# Designing a minibinder against a Chloroflexota nucleoside deaminase

The target is a nucleoside deaminase from Chloroflexota, possibly a single domain of the protein.

Target sequence: MDQFMRAALDEAKRGGAQGGIPIGAVLVNEGRIVARGHNRRIQDSAPVMHGEINCLYNAGKTVDSFQGMAIYSTLMPCHMCAGAIIQFGITRVYAGESETFDEGRRMLERHGIEVVDMDLDEAKQLMRDFIAANPSQWNQDIGKE

Starting binder: QEFDASLYTKAEAKEYAEDFKELMKKLGGEVTVEAFRAFFGDYLTEAVNKVMSEESLEDYLLQ

Folding the sequences together gives this model.
């Protein structure tokens, strides 16, 4: 397994251990992890704090620009996170899976961002288990609530 | 598979260990390296052990 996606999955499991939605992300530049994060909707009562947004928030503490970097997310980004990725010049997205959610992929591709769906069973299983136990919290996070 | 400890800082390793202690406290489960490995997997467990070198994961979990 790709070591950056492994690190994103570790963040997802860390967030899940806290009772949160198990979605993690890492920001990568020149073969190094610049920052990591996980969905904080539940932990921080912060609906917009998706894994990608938390990752970029943390990155901003140490770097001023995300131009040309890659983001690894355990789940395909939503429209909100895709917008942040586009806005700040991130050029590559690696998604752990898109079975659970796939709404941001087309938006990213239309803006010339390279999108790779890694289709990982481990990433899918984390989300299946969470959703089975917490359907309402998941529906709220994707705006279906 | 070859482990790369450079992906984790000592502070991050401690955060993972502390979050696991809190999880086991809530679940009434055992706070052991074996349980940590079952939850996070072999890769992260070896990473945390190597990065924490002077204060092993086992010793940290027993605190």
């Amino acid at each position: 397994m790709d070591q950056f996606m492994r690190a994103a999955l570790d963040e997802a499991k860390r967030g899940g251990a806290q009772g949160g939605i198990p979605i993690g992300a890492v920001l990568v530049n020149e073969g190094r992890i610049v920052a990591r994060g996980h969905n904080r909707r539940i932990q921080d009562s912060a609906p917009v704090m998706h894994g990608e947004i938390n990752c970029l928030y943390n990155a901003g503490k140490t770097v001023d620009s995300f131009q040309g970097m890659a983001i690894y997310s355990t789940l395909m980004p939503c429209h909100m996170c895709a917008g942040a990725i586009i806005q700040f010049g991130i050029t590559r997205v690696y998604a752990g899976e898109s079975e659970t959610f796939d709404e941001g992929r087309r938006m990213l591709e239309r803006h010339g961002i390279e999108v790779v769906d890694m289709d990982l069973d481990e990433a899918k299983q984390l989300m299946r288990d969470f959703i089975a136990a917490n359907p309402s919290q998941w529906n709220q996070d994707i705006g279906k609530e | 598979q070859e482990f790369d400890a450079s992906l984790y800082t000592k502070a991050e390793a401690k955060e993972y260990a502390e979050d696991f202690k809190e999880l086991m406290k809530k679940l009434g489960g055992e706070v052991t390296v074996e349980a940590f490995r079952a939850f996070f997997g072999d890769y992260l467990t070896e990473a945390v052990n190597k990065v924490m070198s002077e204060e092993s994961l086992e010793d940290y979990l027993l605190q």

The 63-residue minibinder lies along the target's first helix. From the binder's helix 1, Glu15 and Asp19 form salt bridges with target Arg14, while Tyr16 hydrogen-bonds to target Glu11. Binder Leu23, Phe39, Phe40, Tyr43 and Leu44 rest along the same target helix, and binder Leu7, Tyr8 and Glu12 meet Arg36 on a target strand.

All structures are models, and every gain, loss or tie in binding is computed rather than measured. Each trial mutates the best design so far and is compared with it.

## Trial 1

Problem: What does Glu12Lys/Tyr16Lys/Phe40Leu do to the starting design?

Solution: The variant ranks far lower, cannot be placed reliably, and is dropped. Glu12 paired with target Arg36, and both aromatic rings lay against target Arg14. Lysines beside these arginines probably bring repulsion, though no mutation is isolated.

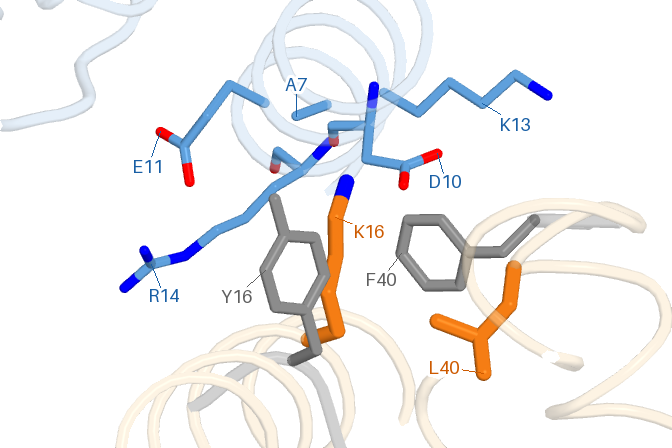
Tyr16Lys and Phe40Leu are overlaid on the earlier pose near target Asp10, Glu11, Lys13 and Arg14, with old side chains gray, new ones orange and target residues blue. Each close-up shows one of several predicted models, with close polar atoms joined by dashes; the discussion ignores those that don't recur across predictions.

## Trial 2

Problem: How does Leu7Tyr, in the binder's opening loop, fare?

Solution: It ranks lower and is set aside, its position on the target uncertain. Leu7 touched target Gln3 and hydrogen-bonded through backbone to target Arg36. A larger, rigid ring may disturb that fit.

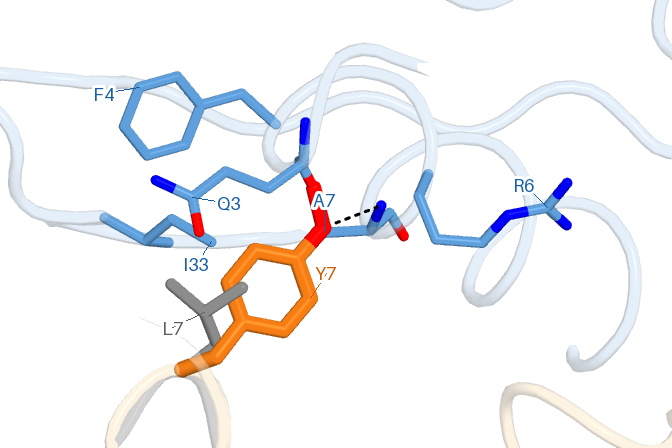
Leu7Tyr is shown near target Gln3, Phe4 and Ile33.

## Trial 3

Problem: What follows from the loop mutation Gly41Asp?

Solution: The variant is predicted to bind more tightly and becomes the best design so far. Glycine made no lasting contact, whereas aspartate forms a salt bridge with target Arg6. That pairing apparently outweighs the nearby negative charge of target Asp10 and the loss of binder Tyr8's hydrogen bond to it.

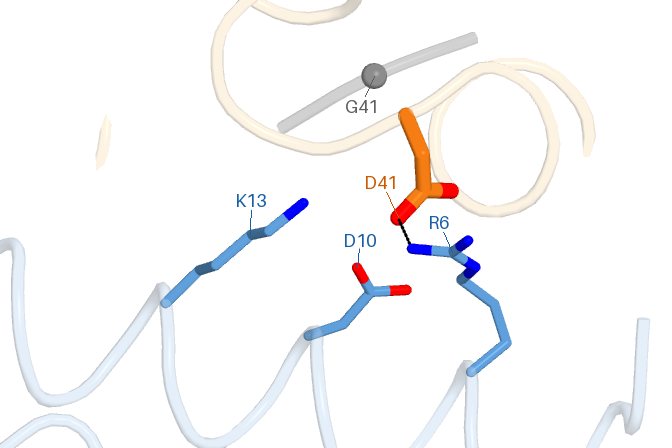
Gly41Asp appears with target Arg6, Asp10 and Lys13.

## Trial 4

Problem: How does Tyr8Gln/Phe39Ala/Asp41Asn compare?

Solution: It ranks far lower and is discarded, with no dependable binding geometry. The mutations remove Tyr8's ring from target Arg36, Phe39's ring from target Lys13 and Ala17, and the charge that paired with target Arg6. Any of these losses could contribute.

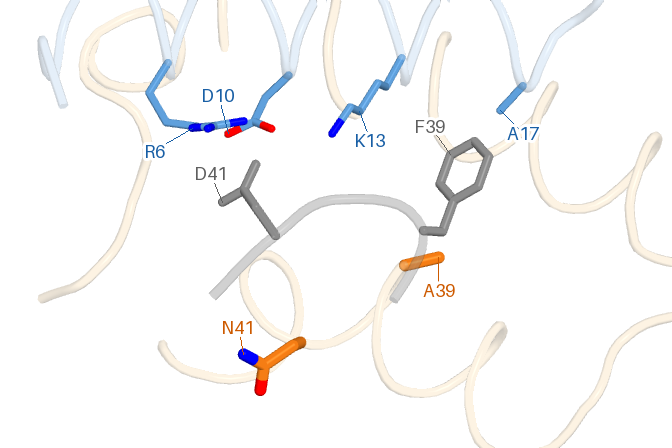
Asp41Asn and Phe39Ala are overlaid on the earlier pose beside target Arg6, Lys13 and Ala17.

## Trial 5

Problem: What is the effect of Asp19Ala/Phe40Tyr/Met52Leu?

Solution: The design ranks higher, and all three mutations carry forward. Ala19 still touches target Arg14 but gives up the salt bridge and a hydrogen bond to target Gln18. Tyr40 keeps phenylalanine's contacts with target Lys13 and Arg14, and position 52 stays off the interface. These contacts do not explain the gain, but suggest that Asp19's charge is dispensable.

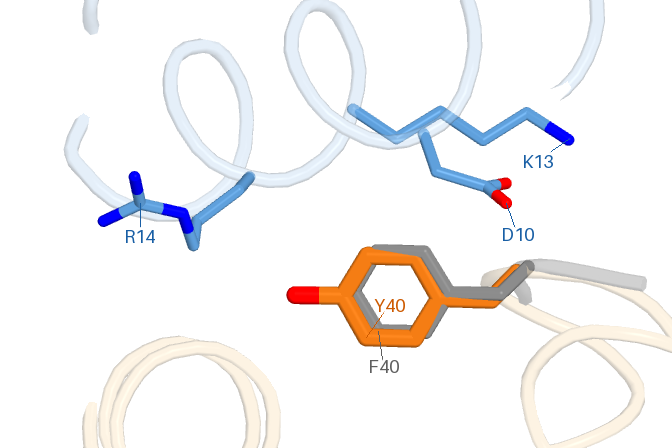
Phe40Tyr is drawn with target Asp10, Lys13 and Arg14.

## Trial 6

Problem: Where does Gln1Met/Tyr16His/Asp41Trp rank?

Solution: Far lower, with no trustworthy placement, so it is dropped. Methionine cannot offer glutamine's side-chain hydrogen bonding near target Met1, histidine may fall short of target Glu11, and tryptophan cannot form a salt bridge with target Arg6.

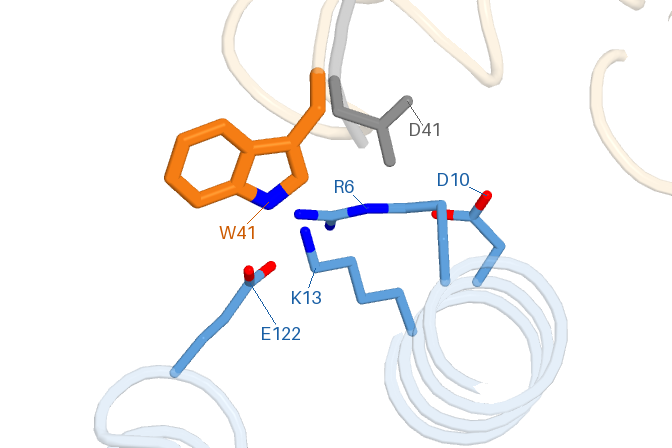
Asp41Trp is overlaid on the earlier pose among target Arg6, Asp10, Lys13 and Glu122.

## Trial 7

Problem: What happens with Phe3Trp/Glu15Leu/Phe39Tyr?

Solution: This variant ranks far lower and is not kept, and its pose is unresolved. Phe3 only grazed target Gln3. Likelier causes are leucine's inability to pair with target Arg14, or a polar hydroxyl added near target Ala17.

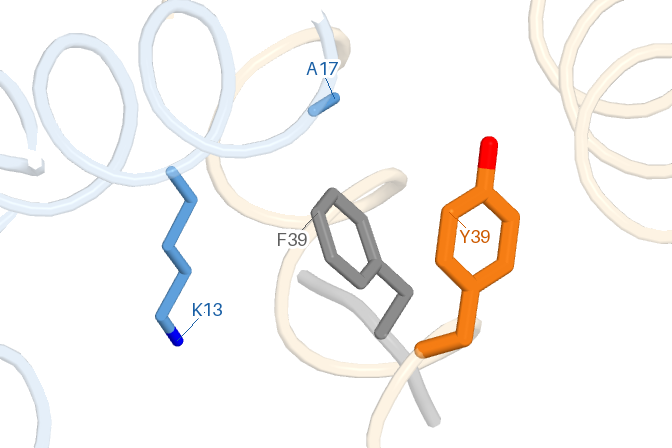
Phe39Tyr is overlaid on the earlier pose next to target Lys13 and Ala17.

## Trial 8

Problem: How does the binder respond to Gln1Thr/Tyr16Asn?

Solution: It ranks far lower, finds no clear position, and is discarded. Gln1 hydrogen-bonded to the backbone of target Met1, while Tyr16 spanned target Asp10, Glu11 and Arg14. Asparagine can hydrogen-bond but probably lacks the ring's reach and surface.

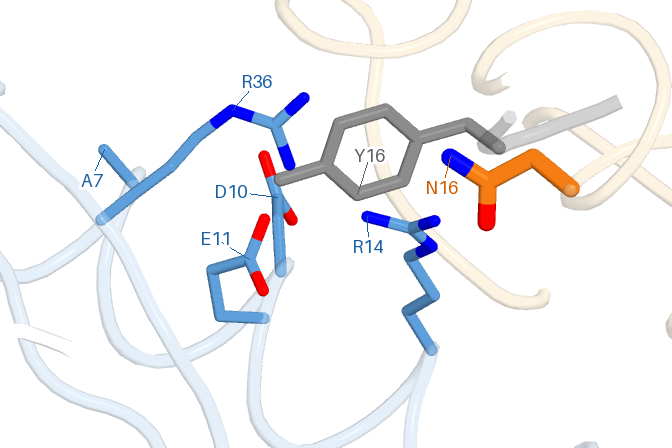
Tyr16Asn is shown near target Asp10, Glu11 and Arg14.

## Trial 9

Problem: What does Phe3Tyr/Ala19Ser/Asp41Gly change?

Solution: The variant is predicted to bind more weakly and is set aside. Tyr3 makes no stable contact, and Ser19 touches target Arg14 as alanine did. Gly41 gives up the salt bridge to target Arg6, a plausible cause given trial 3.

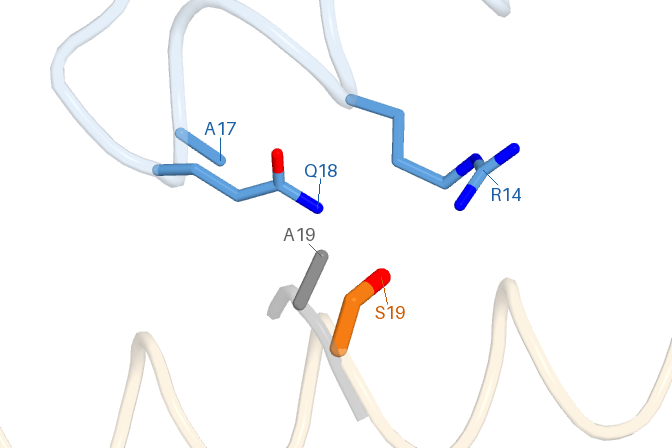
Ala19Ser appears beside target Arg14, Ala17 and Gln18.

## Trial 10

Problem: How does Glu15Gln/Leu23Val, in helix 1, fare?

Solution: Predicted to bind far more weakly, it is dropped. Gln15 still lies against target Arg14 but, being neutral, loses the salt bridge. Val23 still reaches target Ala17. The missing charge is the clearest suspect, though the shorter valine may also matter.

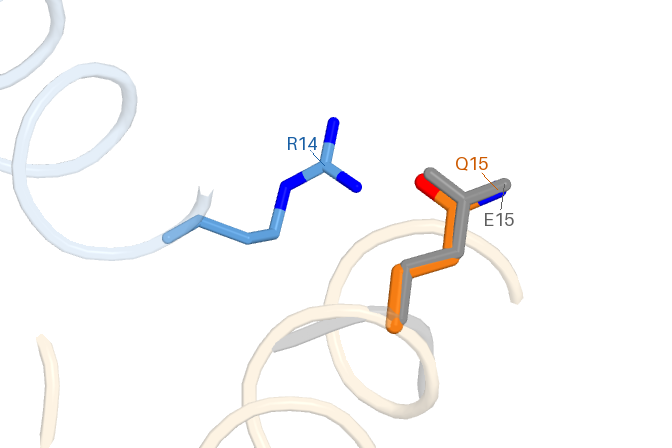
Glu15Gln is drawn with target Arg14.

## Trial 11

Problem: What comes of Gln1Ile/Glu15Gln/Leu23Phe?

Solution: It ranks far lower and is not kept. The salt bridge to target Arg14 again disappears, while Phe23 still meets target Ala17. Ile1 loses the hydrogen bond to target Met1, and binder Leu7 slips off target Ile33. The mutation shared with trial 10 strengthens the suspicion that Glu15's charge matters.

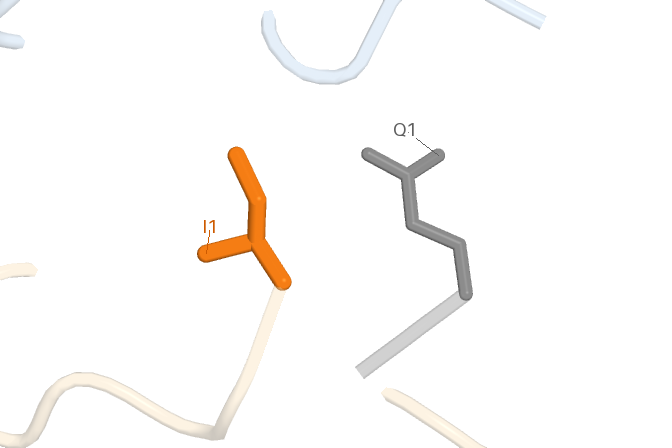
Gln1Ile is shown with the old binder overlaid on the new pose and no target residue close enough to draw.

## Trial 12

Problem: What does the loop mutation Val31Ser do?

Solution: The ranking is essentially unchanged, and Val31 stays. Neither side chain engages the target, which probably explains the tolerance.

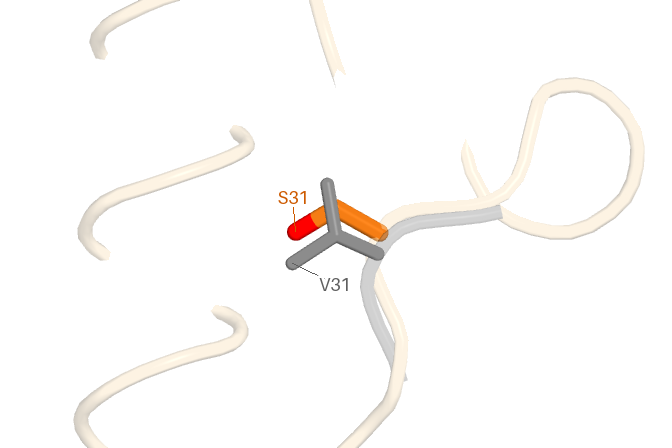
Val31Ser has no target residue near enough to draw.

## Trial 13

Problem: How does Gln1Arg/Leu7Tyr/Glu15Lys compare?

Solution: It ranks far lower, with no credible pose, and is discarded. Leu7Tyr was already unfavorable alone, and Lys15 would face target Arg14 with a like charge. The effect of replacing Gln1, beside target Met1, cannot be separated.

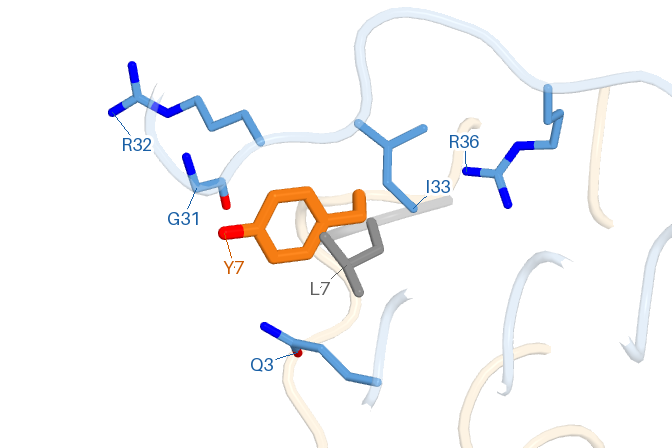
Leu7Tyr is overlaid on the earlier pose near target Gln3, Ile33 and Arg36.

## Trial 14

Problem: What is the result of Glu18Asp/Met24Gln/Ala47Val, in helices 1 and 3?

Solution: The design is predicted to bind more tightly, so all three are kept. None of these positions holds a target contact before or after, although binder Leu7 now also touches target Phe4. A subtle shift in the binder is possible, but the cause is unclear.

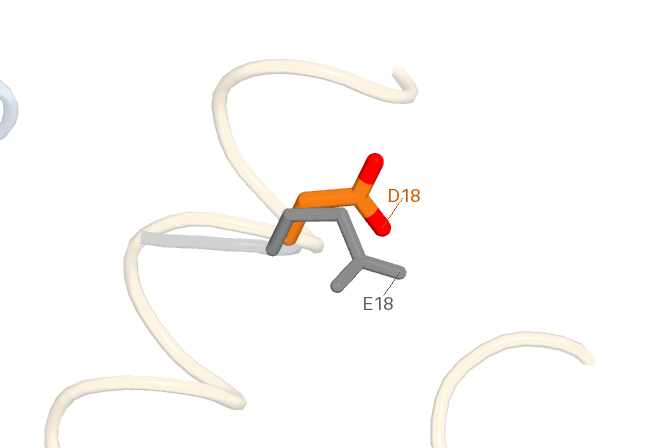
Glu18Asp is shown with no target residue in drawing range.

## Trial 15

Problem: How does Leu23Met/Phe39Leu fare?

Solution: It ranks far lower and is dropped. Both new residues still touch target Ala17, but Leu39 no longer reaches target Lys13. Binder Glu15 and Tyr16 also lose packing against target Arg14 and Glu11, respectively. Phenylalanine may be needed to span this patch, though Met23 could share the blame.

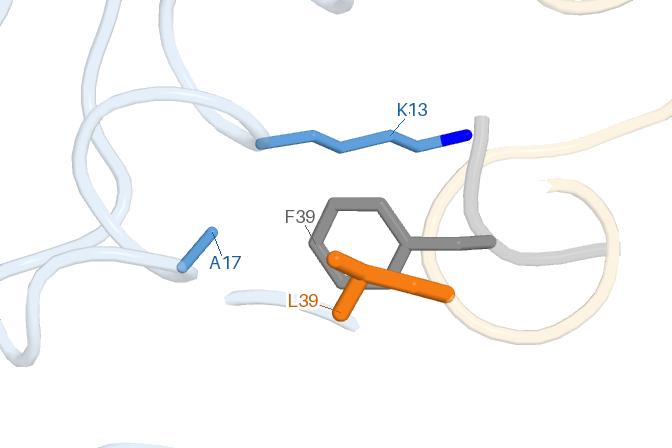
Phe39Leu appears with target Lys13 and Ala17.

## Trial 16

Problem: What follows from Val51Leu/Ser53Gly, at the end of helix 3 and just beyond?

Solution: The variant ranks lower and is set aside. Both positions stay clear of the target, so contacts offer no explanation. Glycine's flexibility or altered internal packing might unsettle the binder.

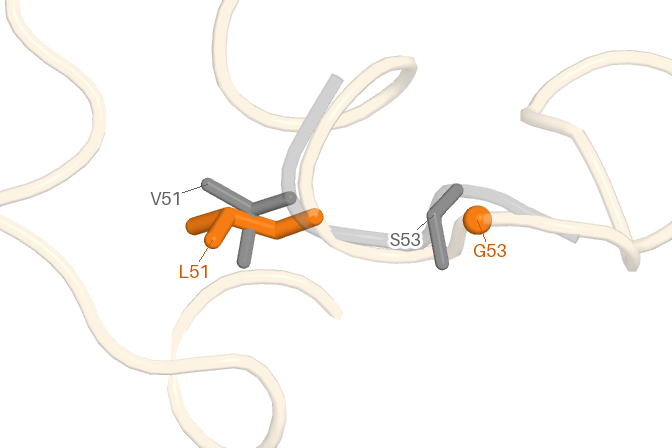
Val51Leu and Ser53Gly have no target residue close enough to draw.

## Trial 17

Problem: What does Gly29Lys/Lys50Glu, in a loop and helix 3, do?

Solution: The design ranks higher, and both mutations are kept. Neither position has a persistent target contact before or after. Redistributed surface charge might help, but the interface does not reveal why.

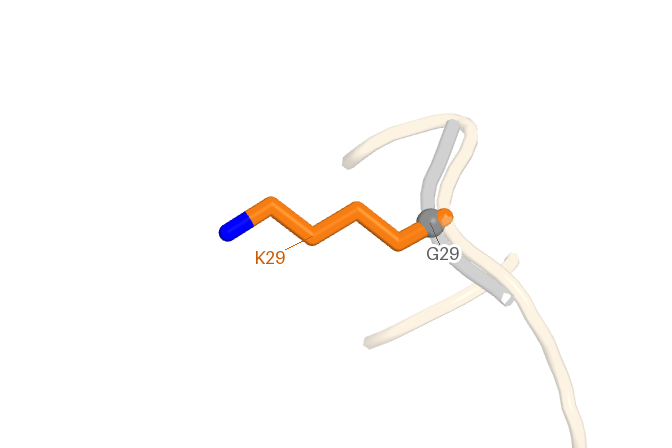
Gly29Lys is shown without any target residue near enough to draw.

## What the target wants

The best design overall combines trials 3, 5, 14 and 17. It ranks far higher than the start, and its interface is modelled with confidence.

Final binder: QEFDASLYTKAEAKEYADAFKELQKKLGKEVTVEAFRAFYDDYLTEVVNEVLSEESLEDYLLQ

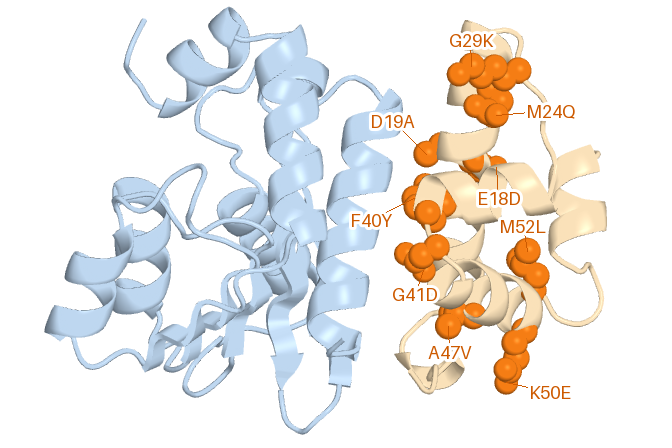
The final complex shows the target in pale blue, the binder in pale orange and side chains differing from the start as orange spheres.

The predictions favor acidic binder residues facing the target's basic ones. Asp41, the only gain isolated to one mutation, pairs with target Arg6 and, in the final model, Lys13. Glu15 pairs with target Arg14, and Glu12 with Arg36, though their support comes from combined mutations. Position 19 can manage with a small, neutral alanine.

They also favor aromatic rings along the target's first helix: binder Tyr16 across target Asp10, Glu11 and Arg14, Phe39 against Lys13 and Ala17, and Tyr40 against Lys13 and Arg14. Binder Leu7 suits the patch of target Gln3, Phe4 and Ile33, and Leu23 covers target Ala17. Binder Tyr8, Tyr43 and Leu44 add packing but are never tested alone.

The changes to avoid, on these predictions, are neutralizing or reversing the acids at 12, 15 and 41, replacing Tyr16, Leu23 or Phe39, and putting tyrosine at 7. Positions away from the interface also deserve exploring, since they can move the ranking in either direction.